A hydrophobic patch set among charged side chains poses a double problem for a binder, which must cover the nonpolar surface while accommodating the charges around it. The site studied here, on UPF0215 protein Lokiarch_28550, was of this kind: helices bearing isoleucine, leucine, lysine and glutamate lay beside polar loops and strands.

Target sequence: MKDHPITIGFDDAAFNLKSKVRNTHLIGVVCQGIRMVNVVQADIEIDGNDATEKLIGLVKQNEEHVQYILTHTITFGGFNFIDLERIFNEVKKPIIAVNDREVNIEAVSNALIKSFPKSYKNKLQHVINSGNLYKTDIKTAGGISNIYFHSKGIEINEVELLLKKVCIDSKLPECVRLAHLIGRM

Starting minibinder, 92 residues: GLTPKEYLESLLEEKRQAKAYGKALKRVLEKIARQAQQKAKDSGGSETWADDLQDYQEMAQIVKNYIARNKRFMRALNRRIRRAKRVYAASQ

Backbone model:
Amino acid sequence: MKDHPITIGFDDAAFNLKSKVRNTHLIGVVCQGIRMVNVVQADIEIDGNDATEKLIGLVKQNEEHVQYILTHTITFGGFNFIDLERIFNEVKKPIIAVNDREVNIEAVSNALIKSFPKSYKNKLQHVINSGNLYKTDIKTAGGISNIYFHSKGIEINEVELLLKKVCIDSKLPECVRLAHLIGRM
Amino acid sequence: GLTPKEYLESLLEEKRQAKAYGKALKRVLEKIARQAQQKAKDSGGSETWADDLQDYQEMAQIVKNYIARNKRFMRALNRRIRRAKRVYAASQ
Repeated sequence: MKDHPITIGFDDAAFNLKSKVRNTHLIGVVCQGIRMVNVVQADIEIDGNDATEKLIGLVKQNEEHVQYILTHTITFGGFNFIDLERIFNEVKKPIIAVNDREVNIEAVSNALIKSFPKSYKNKLQHVINSGNLYKTDIKTAGGISNIYFHSKGIEINEVELLLKKVCIDSKLPECVRLAHLIGRM
Repeated sequence: GLTPKEYLESLLEEKRQAKAYGKALKRVLEKIARQAQQKAKDSGGSETWADDLQDYQEMAQIVKNYIARNKRFMRALNRRIRRAKRVYAASQ
């Protein structure tokens, strides 16, 4: 692994549940190591099913240089889940969805069936396709803490090495942290 | 690098997590079945029941496929654990 891996980090922009606007932005930040070198975005539908396709499109805009895809969870624009397995299969790049907490798929399943009784199948399939949630410890400026992740196309020990290089001041990889900050503007 | 002991411990933790994940998938499957039954009671057998049954069957099959994939993953993981135990023993 390079000393300064080239990553793309994703988060969604803030959105107002009281608004009639049914879209938000998917924000992508390309970093060389921890240094931001590009920002990309696309529109996604709140509680929609288009985040996977939009994310793939943004990765392809930077395909030759990006080595790793990092996301803030699999959840975008509410219940618009990304399909990690499909993303990996289409772009052939490692993808890591990072969580600061353990995720209970039974609880997520219950919420989807209750909230979307006619359309939960696609959303739940994306959750299940993310697979096992791995736990590791990471040392940041604030000490040692737990981080959780799903991954495709990368061995667990290699994920741990990557996170050591790109998680500096928080549990979030720097490219994801920057995407989060930009999405709040 | 991990030491042989640290590598073995990481695989054993991965196994615990995969086992718990498999159990959670089985509970998801059971929940889908219970929700289908509750919806049938609430609807009184209305015209939408055939669509709901199809939805249940499709989602149940997806969950069953992932349970099977997790079993295959677990078998491969058990082989890795056996190799890691031999490497650790040789390092003592």

All structures and outcomes below were computed from predicted complexes, and none was measured. Each variant was built on the current lead, initially the starting design, and compared with it. Substitutions always refer to the binder, which met the target through helices 1 and 2.

## Variant 1: positions 47 and 70

With p.Glu47Lys + p.Asn70Gln, the design ranked better. Loop position 47 had no persistent target contact as either residue. In helix 2, Asn70 had also lacked one, whereas glutamine, longer by a methylene, hydrogen-bonded to target Asn132. The added reach may have helped, but the charge reversal at 47 could also have contributed. Both substitutions were carried forward.

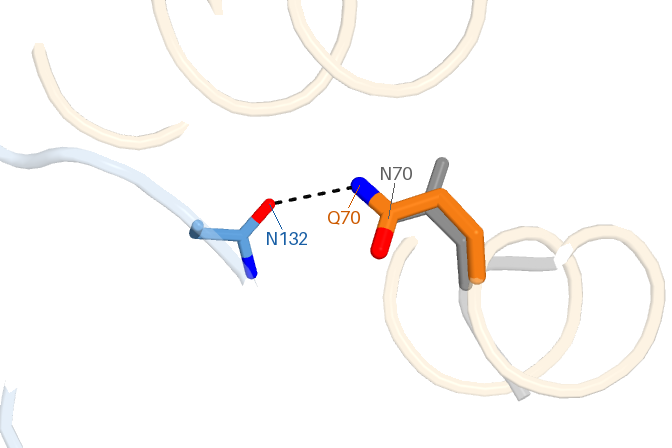
The p.Asn70Gln substitution beside target Asn132, with the old side chain gray, the new one orange and target residues blue. Only one of the repeated predictions is pictured each time, with dashes for its possible hydrogen bonds; the description keeps to bonds found in a majority of the models.

## Variant 2: positions 28 and 59

The modelled interface improved greatly with p.Val28Ile + p.Met59Ser. In helix 1, Val28 had rested against target Ile105 and Ser109, while the larger isoleucine met Glu106, Ser109 and Leu124. In helix 2, Met59 had contacted target Tyr120, Lys121 and Leu124, of which serine kept only Tyr120. Binder Gln17 also gained a hydrogen bond to target Glu102, and binder Phe73 reached target Asn132. Redistributing bulk around Leu124 possibly let the helices seat better. This pair entered the current lead.

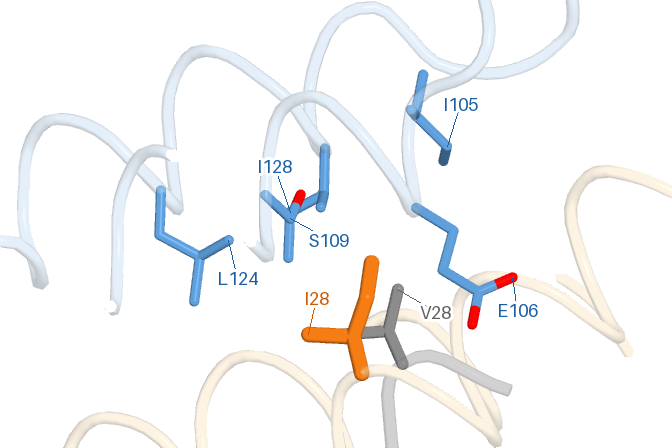
The p.Val28Ile substitution among target Ile105, Glu106, Ser109, Leu124 and Ile128.

## Variant 3: positions 32 and 69

A large predicted loss followed p.Ile32Leu + p.Arg69Glu, and the complex could not be modelled with confidence. Ile32 in helix 1 had only grazed target Ile113, Tyr120 and Leu124. Arg69 in helix 2 had formed a salt bridge with target Glu85, despite lying near Lys152. Placing an acid opposite Glu85 was a plausible cause, although the altered branching at 32 was not tested separately.

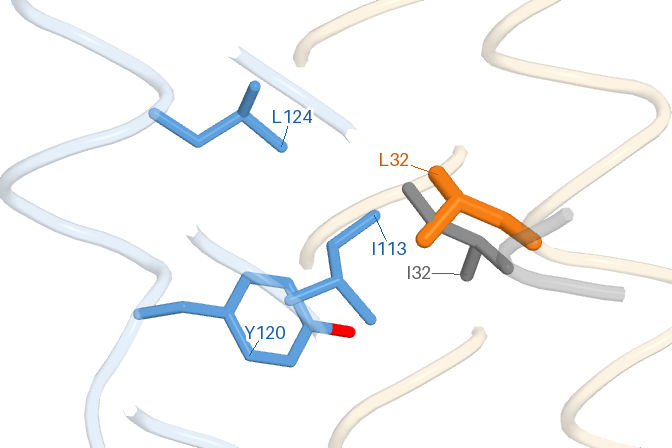
The p.Ile32Leu substitution near target Ile113, Tyr120 and Leu124.

## Variant 4: positions 13 and 28

The combination p.Glu13Pro + p.Ile28Arg ranked far worse and yielded no reliable binding geometry. Glu13 had lain against target Lys135, and Ile28 against target Glu106, Ser109 and Leu124. Either change could have disrupted helix 1 or its fit: proline lacks the amide hydrogen that a helix needs, and arginine brought a long, charged group to a partly hydrophobic surface.

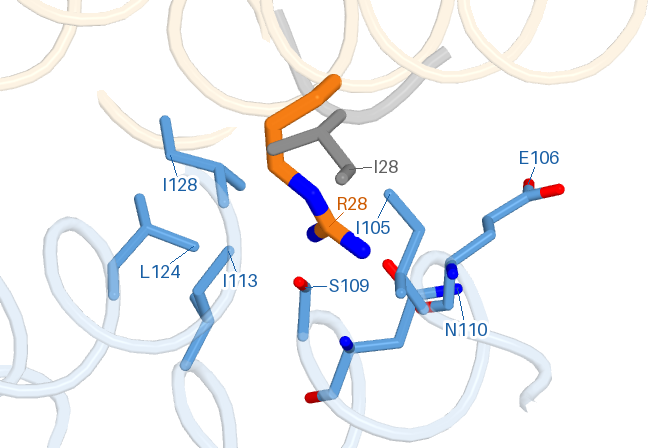
The p.Ile28Arg substitution, laid onto the earlier design's pose, with target residues including Ile105, Glu106, Ser109 and Leu124.

## Variant 5: positions 21 and 62

Introducing p.Tyr21Lys + p.Ile62Gln was predicted to impair binding severely, and the binder's placement became uncertain. Tyr21 in helix 1 had covered target Ile105, Gly131 and Asn132 and hydrogen-bonded to the Ile128 backbone. Ile62 in helix 2 had leaned on target Lys121 and Gln125. Flexible polar side chains probably could not replace this ring and branched hydrocarbon, though their separate effects were unknown.

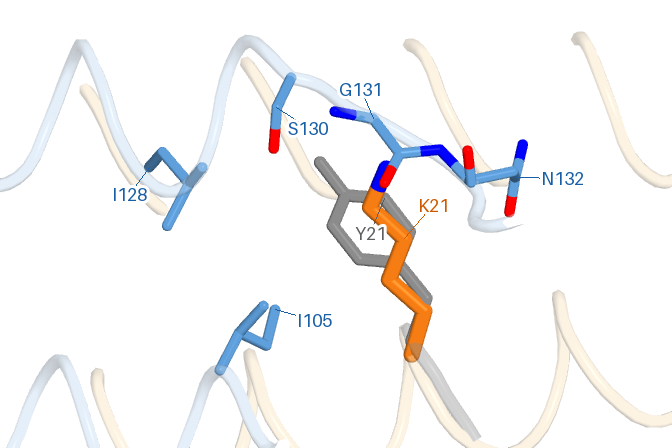
The p.Tyr21Lys substitution, laid onto the earlier design's pose, near target Ile105, Ile128, Gly131 and Asn132.

## Variant 6: positions 13 and 24

The modelled interface deteriorated sharply with p.Glu13Lys + p.Ala24Leu, both in helix 1. Position 13 exchanged its contact with target Lys135 for a salt bridge to Glu160. Leu24 touched target Glu106 as well as alanine's partner, Ile105. Some contacts appeared elsewhere, but binder Tyr21 lost target Ile105 and binder Ile28 lost Glu106. Leucine may have crowded its neighbors, or a positive charge may have been unsuitable near Lys135.

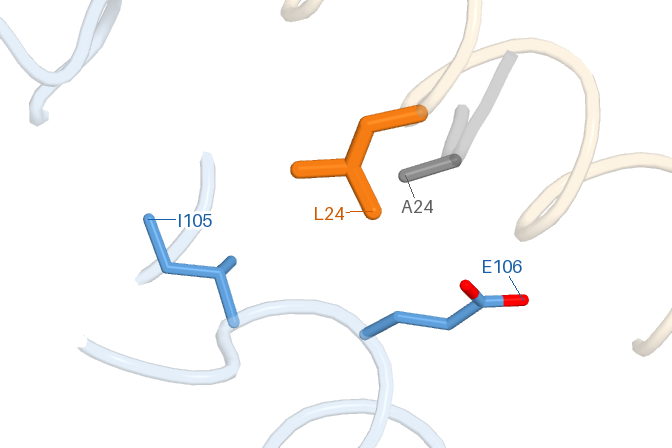
The p.Ala24Leu substitution against target Ile105 and Glu106.

## Variant 7: position 69

On its own, p.Arg69Gly ranked worse. Glycine made no lasting target contact, so the salt bridge to target Glu85 disappeared, and a new one between binder Arg16 and target Glu102 did not compensate. The arginine's ion pair apparently outweighed any repulsion from target Lys152, although glycine might also have loosened helix 2.

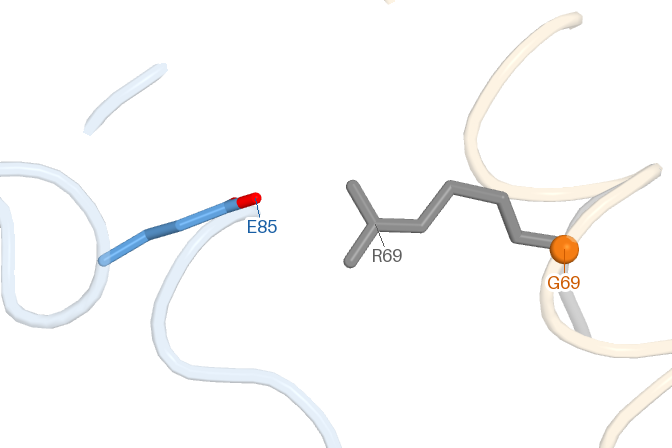
The p.Arg69Gly substitution opposite target Glu85.

## Variant 8: position 13

The single substitution p.Glu13Asp produced a large predicted loss. Aspartate kept the negative charge but, being shorter, no longer held contact with target Lys135. Reduced reach and a lower helix propensity were possible reasons, but this small contact change did not readily explain so large an effect.

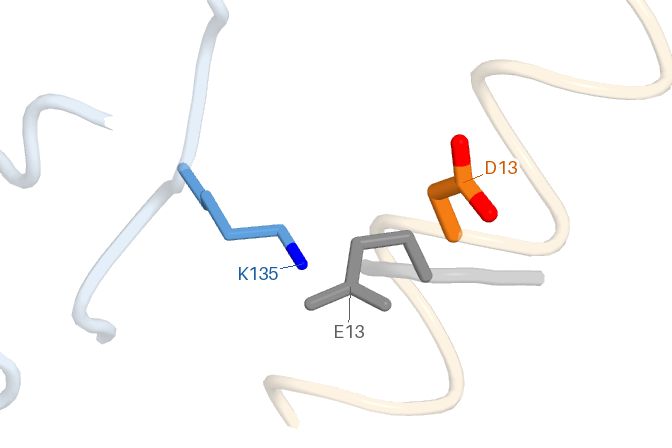
The p.Glu13Asp substitution near target Lys135.

## Variant 9: positions 69 and 73

In helix 2, p.Arg69Tyr + p.Phe73Tyr was predicted to impair binding. Tyr69 found no steady partner in place of target Glu85. Position 73 traded packing on target Asn132 for a hydrogen bond to Tyr134 through its added hydroxyl. Binder Asp55 also gained a salt bridge to target Lys121, while binder Ile28 lost target Leu124. As with glycine, the result was consistent with a cost for removing the charge at 69.

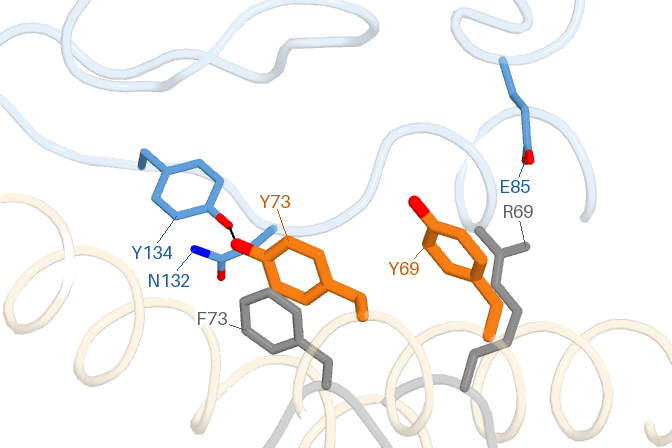
The p.Arg69Tyr and p.Phe73Tyr substitutions with target Glu85, Asn132 and Tyr134.

## Variant 10: positions 18 and 55

The ranking was essentially unchanged by p.Ala18Glu + p.Asp55Glu. In helix 1, Ala18 had just brushed target Asn132, whereas glutamate hydrogen-bonded to Tyr134. In helix 2, Asp55 had scarcely reached target Lys118, whereas glutamate lay along Lys118 to Lys121 and hydrogen-bonded to the backbone of Tyr120 and Lys121. These gains were perhaps offset as binder Ala24 and Ile28 lost target Ile105 and Leu124, respectively. Neither substitution was retained.

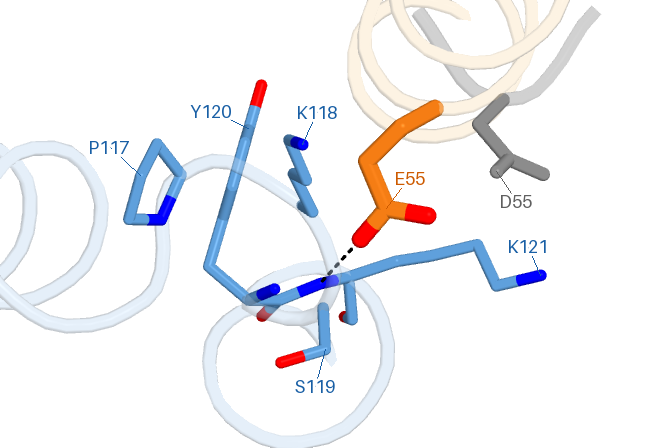
The p.Asp55Glu substitution beside target Pro117, Lys118, Ser119, Tyr120 and Lys121.

## Variant 11: position 59

With p.Ser59Glu, the design ranked far worse, and no dependable pose emerged. Serine had fitted against target Tyr120. Although target Lys121 was nearby, glutamate probably required too much room and placed a charge close to hydrophobic Leu124 and Ile128.

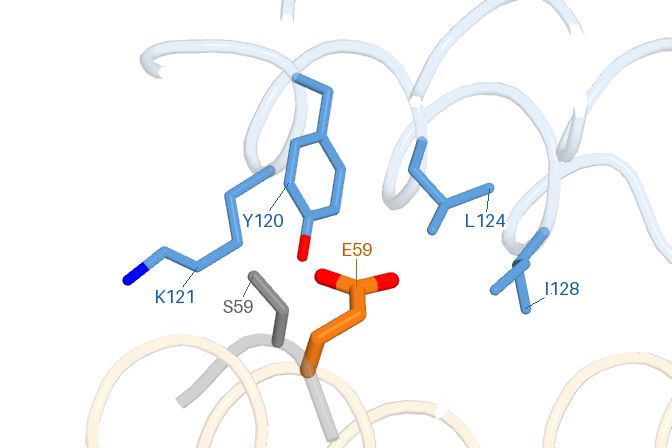
The p.Ser59Glu substitution near target Tyr120, Lys121, Leu124 and Ile128.

## Variant 12: positions 24 and 27

A predicted loss accompanied p.Ala24His + p.Arg27Lys in helix 1. Histidine extended alanine's contact with target Ile105 to Asn104 and Glu106. Lys27 still touched target Glu106 but lacked the salt bridge that arginine had made, and binder Tyr56 newly met target Tyr120. The missing ion pair could have been responsible, as could bulk at 24, a feature shared with variant 6.

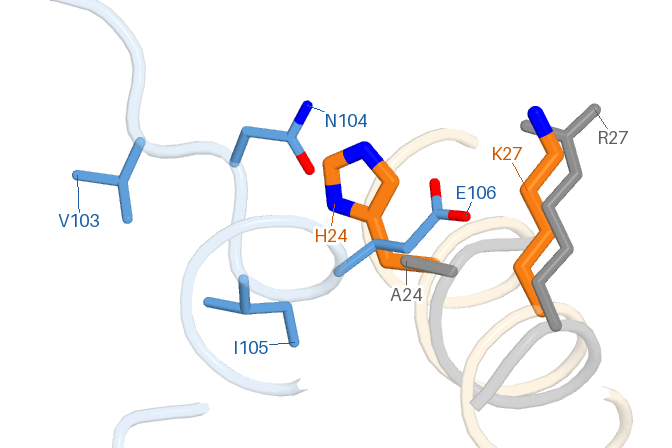
The p.Ala24His and p.Arg27Lys substitutions along target Val103, Asn104, Ile105 and Glu106.

## Variant 13: positions 31 and 70

The pair p.Lys31Leu + p.Gln70Asn ranked about level with the current lead and was not adopted. In helix 1, leucine kept lysine's contact with target Asn110 but not with Ile113, which binder Gln35 now reached. Restoring Asn70 reduced the hydrogen bond with target Asn132 to a marginal contact. That bond therefore seemed dispensable here, unless the change at 31 masked its loss.

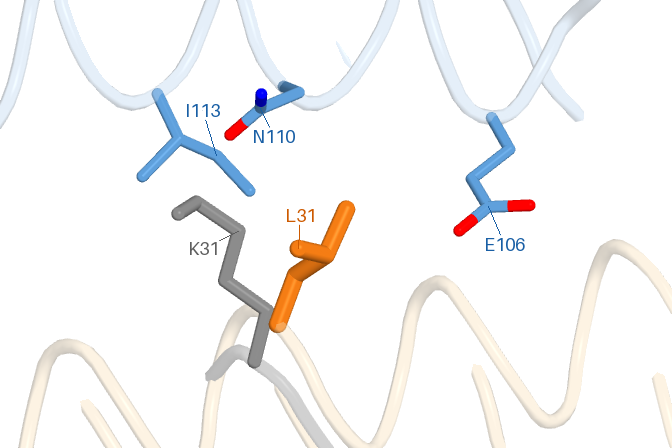
The p.Lys31Leu substitution near target Glu106, Asn110 and Ile113.

## Variant 14: position 59

Under p.Ser59Leu, the modelled interface deteriorated greatly. Leucine added target Lys121 and Leu124 to serine's contact with Tyr120, much as the original methionine had. However, binder Ile28 lost target Leu124, and binder Ile62 lost Lys121. Together with the glutamate result, this suggested that a small residue at 59 left room for its neighbors to pack.

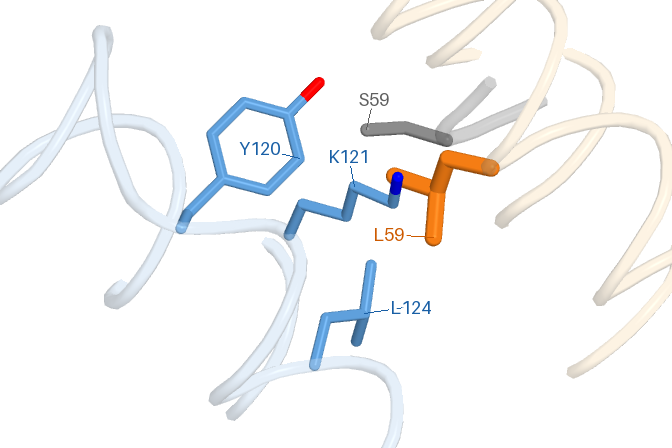
The p.Ser59Leu substitution against target Tyr120, Lys121 and Leu124.

## Variant 15: positions 13 and 69

Combining p.Glu13Asp + p.Arg69Met was predicted to impair binding. Asp13 retained only a faint contact with target Lys135, and methionine, long but uncharged, did not engage target Glu85. Binder Gln17 and Phe73 also lost target Glu102 and Asn132, respectively. The decline was smaller than with p.Glu13Asp alone, a difference that the contacts did not clearly explain.

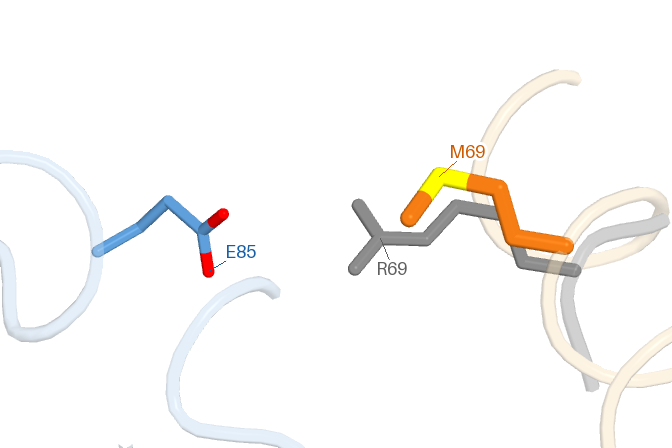
The p.Arg69Met substitution opposite target Glu85.

## Variant 16: position 25

In helix 1, p.Leu25Met gave a large predicted gain. Leucine had packed against target Ile128, whereas methionine met Ile105, and the binder shifted. Binder Tyr21 gave up target Gly131 and its hydrogen bond to the Ile128 backbone, and binder Gln17 lost target Glu102. In exchange, binder Leu2 reached target Asn157, and binder Tyr7 packed against and hydrogen-bonded to target Glu155. The flexible, unbranched methionine may have permitted a pose that engaged the binder's N-terminal end. This variant became the current lead.

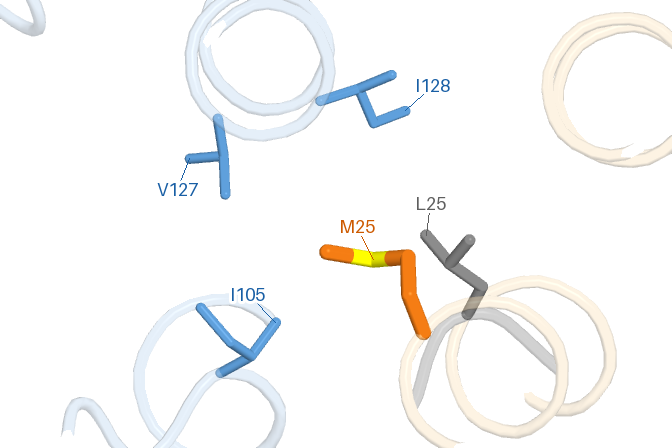
The p.Leu25Met substitution near target Ile105, Val127 and Ile128.

## Variant 17: positions 10 and 21

The design carrying p.Ser10Ala + p.Tyr21Ile, both in helix 1, ranked far worse. Alanine lost serine's slight contact with target Asn157. Tyr21 had spanned target Ile105, Asn132 and Leu133, but isoleucine reached only Ile105. The pose moved again, adding contacts around binder positions 24 to 28 but detaching binder Leu2 from target Asn157 and binder Tyr7 from Glu155. Loss of the broad ring was the likelier cause, though it was not isolated.

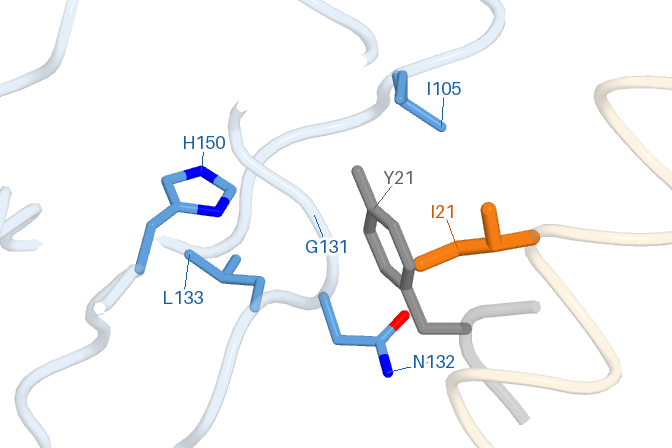
The p.Tyr21Ile substitution among target Ile105, Gly131, Asn132, Leu133 and His150.

## Variant 18: positions 73 and 80

No appreciable predicted gain or loss came from p.Phe73Met + p.Arg80Lys in helix 2. Phe73 had only skimmed target Asn132 and Tyr134, and methionine skimmed Asn132. Lys80 preserved arginine's salt bridge with target Glu155. At target Tyr134, binder Ala18 gained a contact while binder Glu14 lost a hydrogen bond. Keeping the charge at 80 apparently sufficed, and the current lead stayed in place.

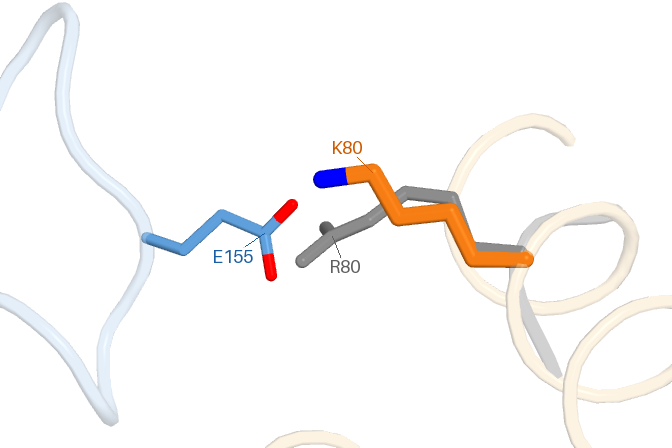
The p.Arg80Lys substitution opposite target Glu155.

## What the predictions favored

The best design was variant 16, carrying p.Leu25Met + p.Val28Ile + p.Glu47Lys + p.Met59Ser + p.Asn70Gln. It ranked far better than the start, and its interface was predicted with confidence.

Final sequence: GLTPKEYLESLLEEKRQAKAYGKAMKRILEKIARQAQQKAKDSGGSKTWADDLQDYQESAQIVKNYIARQKRFMRALNRRIRRAKRVYAASQ

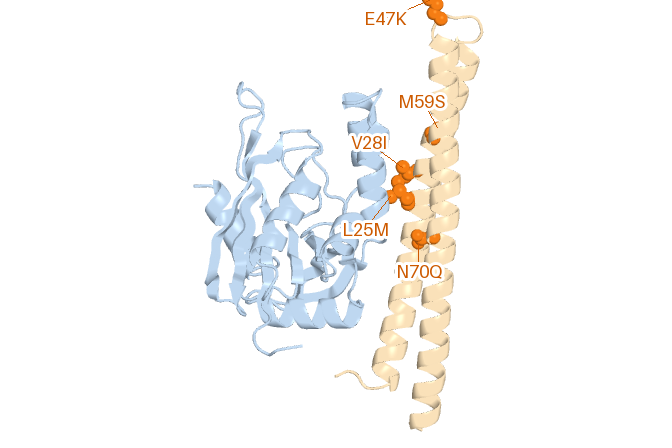
The final complex, with the target pale blue, the binder pale orange and side chains that differ from the start as orange spheres.

The predictions favored a closely fitted nonpolar center. Binder Tyr21, Met25 and Ile28 gathered around target Ile105, while binder Leu29, Ile32 and Tyr66 covered the patch formed by target Ile113, Tyr120, Leu124 and Ile128. Single substitutions supported a flexible methionine at 25 and a small serine at 59. Paired ones suggested, less directly, an aromatic ring at 21, alanine at 24 and branched hydrophobic residues at 28 and 62.

Around this center, the models favored complementary polar groups. Binder Arg69 paired with target Glu85, and every variant replacing it ranked worse. Binder Arg27 and Lys31 paired with target Glu106, binder Asp55 and Glu58 with Lys121, and either arginine or lysine at 80 with Glu155. Binder Tyr7, Glu14 and Gln17 hydrogen-bonded to target Glu155, Tyr134 and the Lys135 backbone, respectively. Glutamate was preferred at 13, although it made no steady contact in the final pose.

The predictions argued against enlarging binder position 59, shortening Glu13 or removing the positive charge at 69 and, more tentatively, against bulk at 24 or charge at 21 and 28. Extra contacts at a substituted position were a poor guide when neighboring residues lost theirs.